Fitting a nanobody to the loops of a DUF2384 protein

How does a binder grip a surface that offers so much bare backbone? The site on this DUF2384 domain-containing protein from Actinomycetes consists of glycine- and alanine-rich loops, flanked by helices and dotted with leucines. A partner has to satisfy polar backbone groups while covering the nonpolar surfaces beside them. All structures and changes in binding here come from computation, not measurement.

Target sequence: MARSRQATENVRRALERDHGLLTEAEADALLGDQPRAGLVGVLRDGELRYPGFQCAGAGILSVMAPLLELARANGWDDSNVALWLFSPITSFGGSDRPMDHLDDAKALLAVAKDSFEAEW

Starting nanobody: QVQLQESGGGLVQAGGSLRLSCAASGSISSPISAGWYRQAPGKQRELLASILNKKVIEYADSVKDRFTISRDNAKNTVYLQINSLKPEDTAVYYCNSLYKSDDGSLKPYWGQGTQVTVSS

Modelled complex:
Amino acid sequence: MARSRQATENVRRALERDHGLLTEAEADALLGDQPRAGLVGVLRDGELRYPGFQCAGAGILSVMAPLLELARANGWDDSNVALWLFSPITSFGGSDRPMDHLDDAKALLAVAKDSFEAEW
Amino acid sequence: QVQLQESGGGLVQAGGSLRLSCAASGSISSPISAGWYRQAPGKQRELLASILNKKVIEYADSVKDRFTISRDNAKNTVYLQINSLKPEDTAVYYCNSLYKSDDGSLKPYWGQGTQVTVSS
């Protein structure tokens, strides 16, 4: 409980430092009517923010929608997905994080399926 | 304050090629992401290509085999090579870049556009 909240806050701070965050208003201005269902959100002081790693120009990185669909089908919320994306994982050699493999949608989604469907 | 300027457009015969450039001024850092868009009269603006975090490249299906996005960080310039041009490619071409500020906010910038006209 307390460790999970601290881990979530640590991830939010790292995403803000390394990738930036969009406010809801900034996301509206950048993305227009594009569905927010394809975006991972994090909370900063109780307000929803969207990390920049998923923003490809004025669009949403195409792997995000199927990734989040898979997560939600398995009961993973945005904070769990953000934590997973940021955490080194043995499927990527133990030093790489899922977010370091956004250029390989097939591999990323395969690893996500194993992770999200595991009974933990 | 970042300013983006597109160049390289013009009139070209069908089957021809152009290299579009998007030069950024007023920034010492590279953008988090950059993209190329086009808008033909009476149509909505269309994403063509994007590059995120220097390595995640995506293309619209309509241009995937003909267009190539690249960047030259030393010149602070993003390129779009547009080959095998068709009259349907006639449009104003825009670049977009997303920059992270030191405070963690994200700021989008758009160029003024460069006209590409493809004659049959």

Numbering runs sequentially along each chain, without an antibody scheme. At the outset, the binder's CDR1, CDR2, CDR3 and framework surround the target's C55–S62 loop, while CDR3 also lies along target R17–L22. Each trial alters the best design so far, called the working design, and every swap is in the binder.

1. Is there any predicted binding penalty from S33F, N96Y and K100P? Yes, a large one, and the complex has no reliable pose. In the starting design, S33 in CDR1 hydrogen-bonds to the backbone of target C55 and G57. In CDR3, N96 bonds to target A58's backbone and K100 to target R17's. Rings may crowd these close contacts, and proline restricts the chain, but the swaps cannot be judged separately.

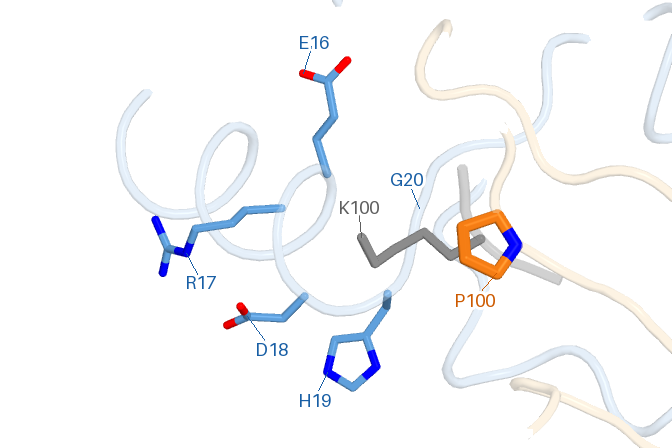
K100P overlaid on the earlier pose near target E16–G20, with the old side chain gray, the new one orange and target residues blue. In every panel, a dashed line is a polar contact in that particular model; only those that persist from model to model count as bonds in the text.

2. Which label fits the prediction for L52F: beneficial, detrimental or neutral? Beneficial. In CDR2, leucine rests against target F53, whereas phenylalanine spreads across target Q54, C55, A56, G59, I60 and L61. Binder N53 also gains a hydrogen bond to target H19, although binder S33 loses its bond to target G57. Broader coverage of the loop plausibly outweighs the losses, and L52F enters the working design.

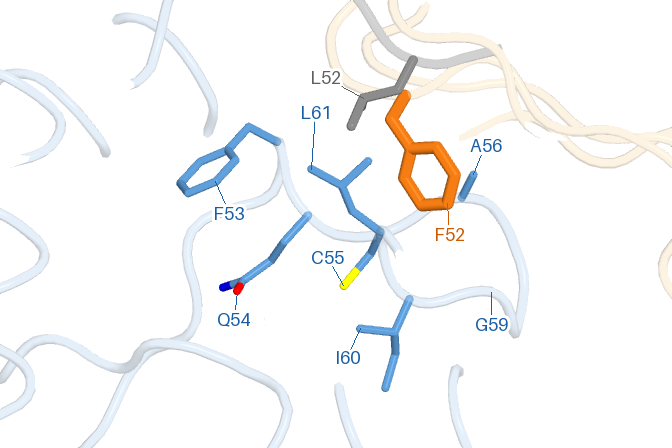
L52F beside target F53–A56 and G59–L61.

3. Could S33K give the binder a tighter predicted hold? No, a far looser one, with no dependable pose. Serine sits against target A56 and bonds to the backbone of target C55. A long, charged lysine probably cannot fit where that short hydroxyl does. Because this swap stands alone, it shows that position 33 is sensitive.

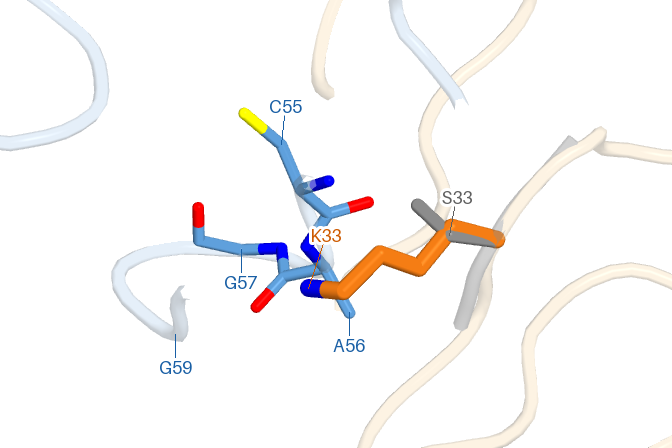
S33K overlaid on the earlier pose near target C55, A56, G57 and G59.

4. If S33R and G104K were the only differences from the working design, would predicted binding stay the same? No, it would fall sharply, and the model cannot place the binder with confidence. Arginine presumably meets the same crowding as lysine at 33. G104 in CDR3 pairs backbone to backbone with target L21, which a side chain might disturb, though its share of the loss is unknown.

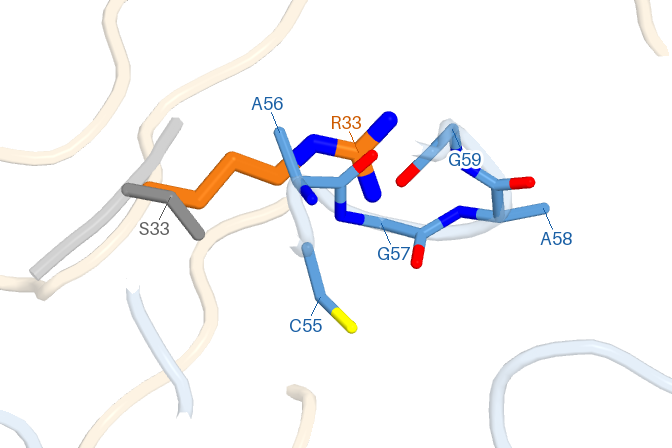
S33R overlaid on the earlier pose near target C55–G59.

5. What is the expected affinity change for F52L, E58N and Y99L? A large decrease, leaving no trustworthy pose. The broad contact of the ring at 52 is given up. So is E58 in CDR2, which lies against target L61 and hydrogen-bonds to both the backbone and side chain of target S62. Asparagine, shorter and uncharged, may fail to reproduce those bonds. Y99 in CDR3 has no consistent target contact to lose.

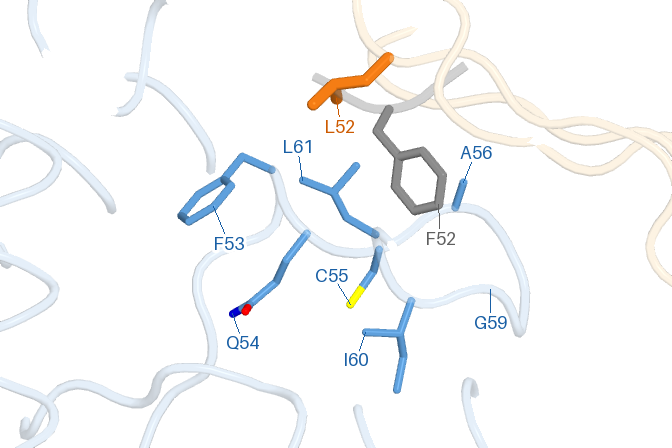
F52L overlaid on the earlier pose near target F53–A56 and G59–L61.

6. Do S50Y and L98Y carry a predicted penalty? Yes, a heavy one, and no convincing pose emerges. S50 in CDR2 only grazes target A56, and L98 in CDR3 brushes target G52 and C55. A light contact need not mean spare room, and either tyrosine could be too large for the gap.

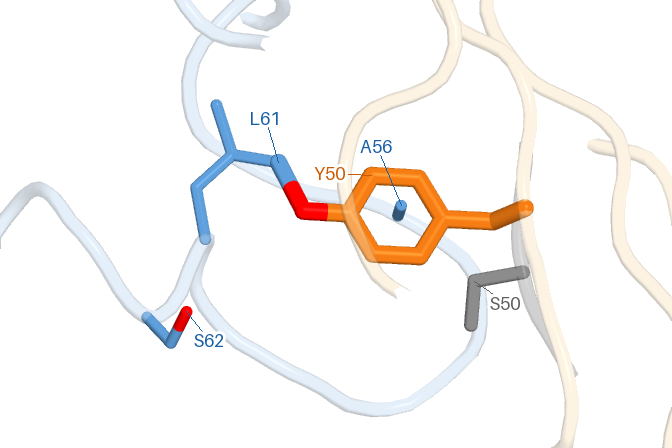
S50Y beside target A56, L61 and S62.

7. Are N53Y, V56Y and D103Y predicted to be beneficial, detrimental or neutral? Detrimental. In CDR2, Y53 lies against target H19 and F53 but lacks asparagine's hydrogen bond to H19. Y56 bonds to the backbone of target M99 and D100, but leaves target L61, which valine covers. Binder position 103, in CDR3, skims target E16 either way. The new bonds apparently do not repay what is lost.

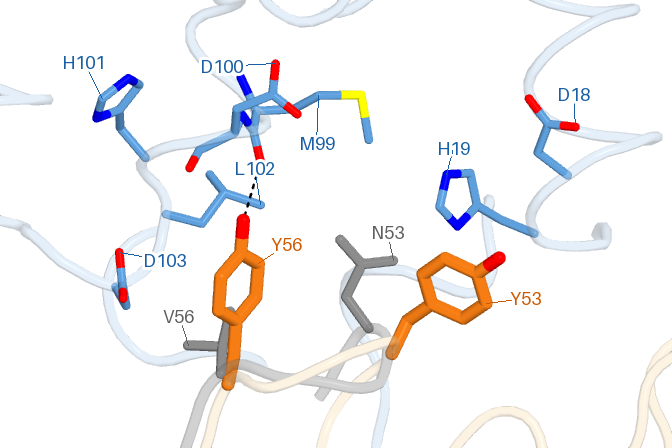
V56Y and N53Y beside target D18, H19 and M99–D103.

8. Might I32R tighten the modelled hold on the target? No, it loosens it. Isoleucine in CDR1 rests on target H19, while arginine hydrogen-bonds to H19 and to the backbone of target D18. The contacts alone do not explain the loss. Perhaps taking a charged, flexible side chain out of water costs more than these bonds return.

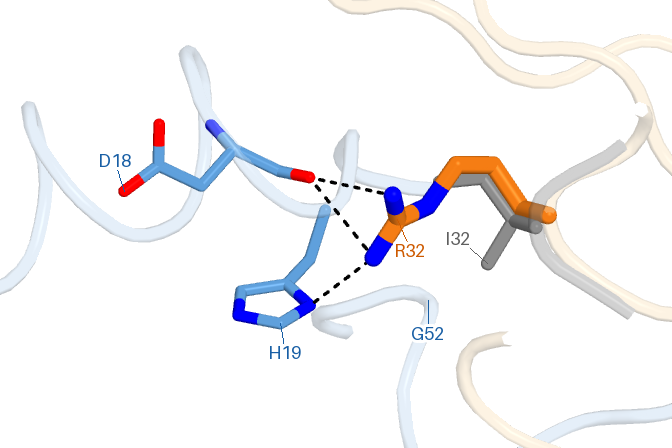
I32R beside target D18, H19 and G52.

9. With only I32L, I51F and P108V changed, would computed binding remain the same? No, it would drop steeply. Yet position 32 still meets target H19, position 51 in CDR2 still grazes target A56, and position 108 in CDR3 still meets target L30. Elsewhere, binder N96 loses a bond to target G57 and binder K55 gains one to target D100. These shifts hardly account for so large a fall.

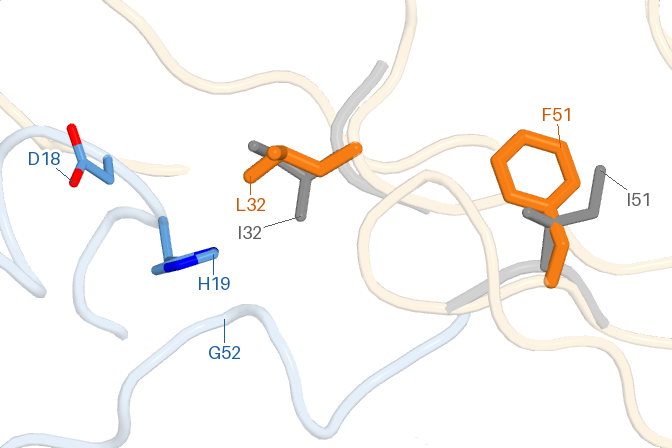
I32L and I51F, shown with target D18, H19 and G52.

10. What affinity change is expected from N53S, K54L and P108S? An increase. S53 preserves the hydrogen bond to target H19, and S108 eases away from target L30, which binder L98 now meets. In CDR2, K54 has no lasting target contact, but L54 settles against target H19, F53 and M99. A leucine suits that largely nonpolar patch and may explain the gain, though it is not tested alone. All three swaps join the working design.

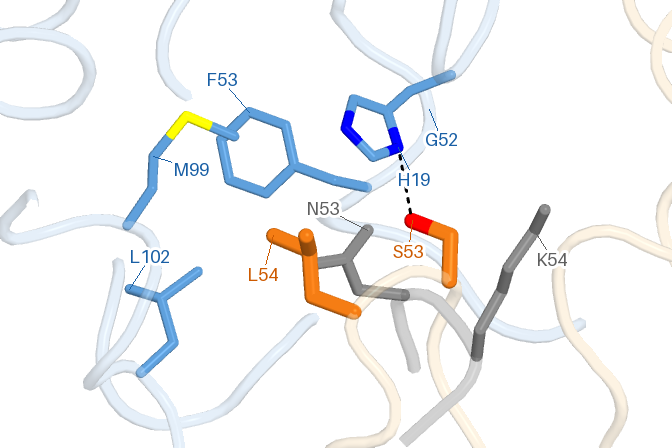
N53S and K54L beside target H19, G52, F53, M99 and L102.

11. Is a binding penalty predicted for F52L with K100L? Yes, a severe one, with no reliable pose. Besides the ring at 52, the binder loses a lysine that runs along target R17–G20 and bonds to R17's backbone. Leucine's side chain cannot donate that bond, and neither can the proline of trial 1, although neither replacement is isolated.

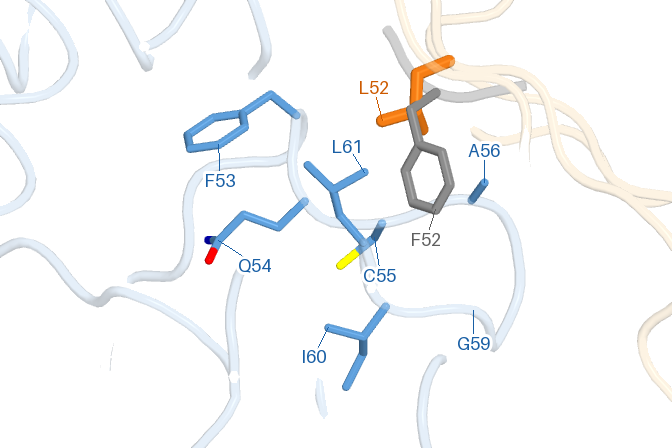
F52L overlaid on the earlier pose beside target F53–A56 and G59–L61.

12. Beneficial, detrimental or neutral: what is the forecast for F52L with L106A? Strongly detrimental. L52 reaches only target A56. In CDR3, L106 covers target G20, L21 and L22, whereas alanine keeps G20 and L22 and meets L21 through a backbone hydrogen bond. Binder S53 also loses its bond to target H19. Thinning two nonpolar contacts at once may be the cause.

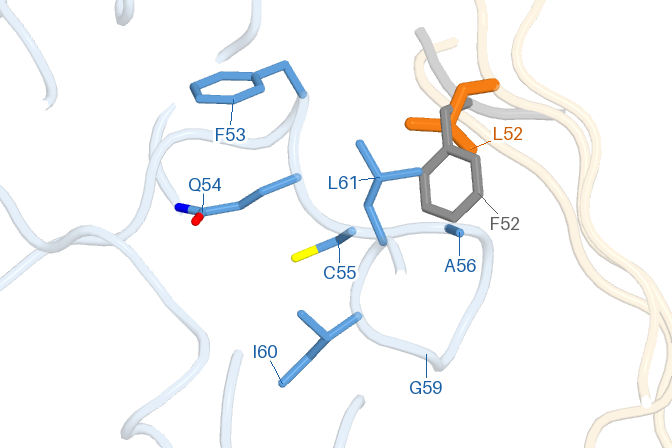
F52L with target F53–A56 and G59–L61.

13. Could S50K, S53W and E58W strengthen the predicted grip? No, it becomes far weaker, and the pose is uncertain. These CDR2 swaps put a long, charged chain beside target A56 and bulky rings in place of the groups that bond to target H19 and S62. Crowding and lost hydrogen bonds are both plausible, with no single swap identifiable as the cause.

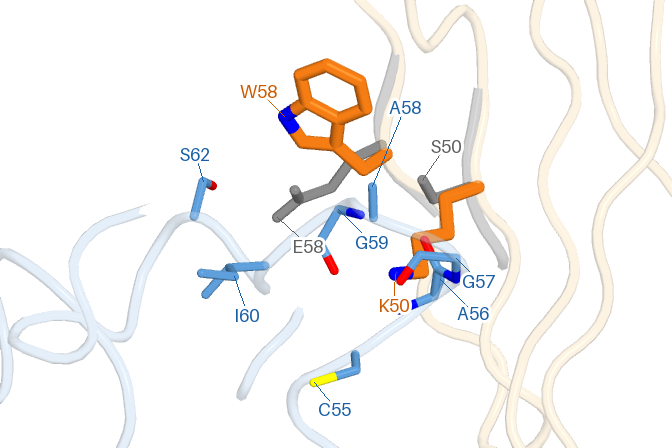
E58W and S50K overlaid on the earlier pose near target C55–I60 and S62.

14. If S105T were the only difference, would predicted binding remain the same? Yes, roughly. Serine in CDR3 lightly touches target L21 and E26, and threonine also brushes target T23, while binder K100 loses contact with target D18 and H19. An extra methyl group at this edge seems to matter little, and the working design keeps serine.

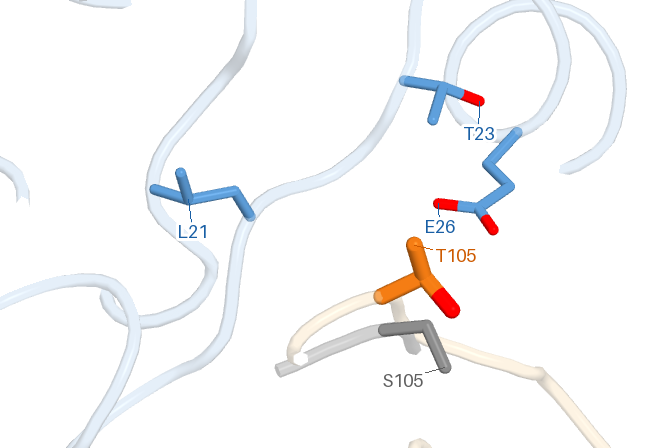
S105T beside target L21, T23 and E26.

15. What is the expected affinity change for P31L with F52T? An increase. Position 31 in CDR1 makes no sustained target contact with either residue, and T52 merely grazes target C55, A56 and L61, so their own contacts do not explain it. Nearby, binder I32 regains target H19, binder S50 meets target A56, and binder S33 bonds to target G57 instead of C55. Binder S53 loses its bond to H19. The loops may be settling differently, and evidently an aromatic ring at 52 is not essential. Both swaps enter the working design.

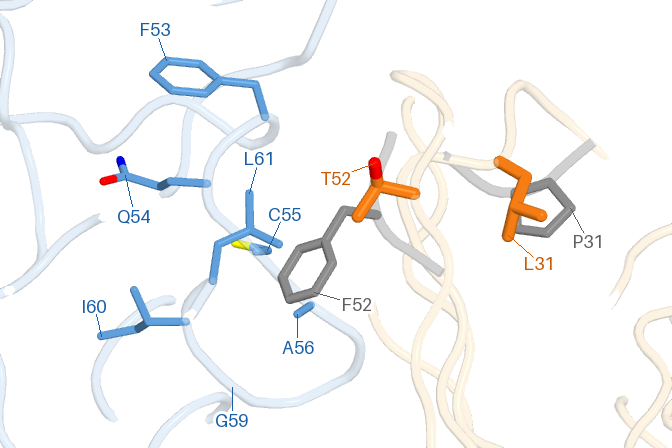
F52T and P31L, shown with target F53–A56 and G59–L61.

16. Is there any predicted penalty from G35R and G104Q? Yes, a clear one. In CDR1, G35 just touches target G57, while R35 bonds to target A56's backbone and lies against A56, G57 and G59. However, Q104 loses glycine's backbone pairing with target L21, and binder Y37 loses its bond to target A58. Those losses may outweigh the new contacts, though the swaps are not separated.

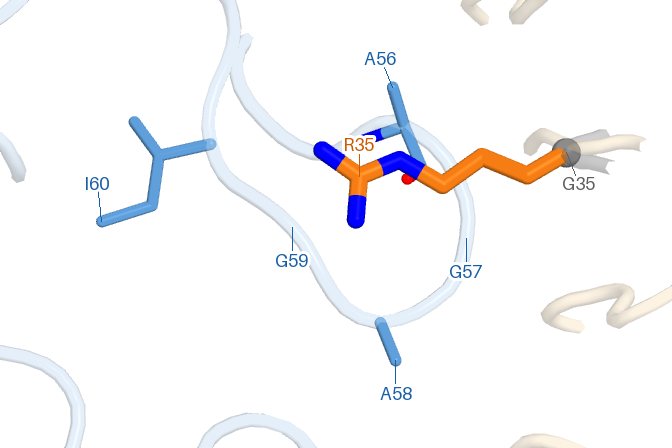
G35R beside target A56–I60.

The best design overall comes from trial 15 and carries P31L, L52T, N53S, K54L and P108S relative to the start. It is predicted to bind far better than the starting nanobody, with a confidently modelled interface.

Final nanobody: QVQLQESGGGLVQAGGSLRLSCAASGSISSLISAGWYRQAPGKQRELLASITSLKVIEYADSVKDRFTISRDNAKNTVYLQINSLKPEDTAVYYCNSLYKSDDGSLKSYWGQGTQVTVSS

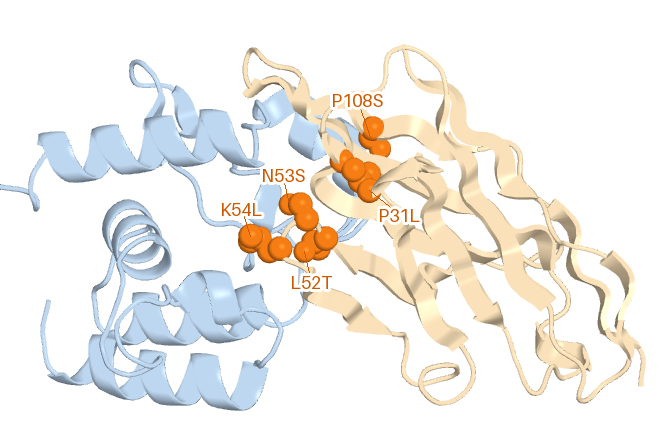
The whole final complex, with the target pale blue, the binder pale orange and side chains that differ from the start as orange spheres.

So what does this target want? The predictions favor compact side chains and backbone recognition at its central loop. Binder S33 bonds to target G57, Y37 and N96 bond to target A58, and S50 stays small beside target A56. Binder E58 supplies hydrogen-bond acceptors for target S62, while K100 offers a long donor to target R17 and G104 pairs with target L21.

Around those bonds, the predictions favor nonpolar cover: binder I32 and L54 on target H19, V56 on target L61 and L102, L98 on target C55, L106 on target G20–L22, and framework W110 on target A58. Position 52 depends on context, with phenylalanine improving on leucine, and threonine doing better still in the company of L31.

They argue most directly against lysine at binder position 33 and arginine at 32. Combined swaps also counsel against bulk at 33 and 50, and against replacing E58, K100 or G104. On this surface, added hydrogen bonds do not by themselves mean stronger predicted binding.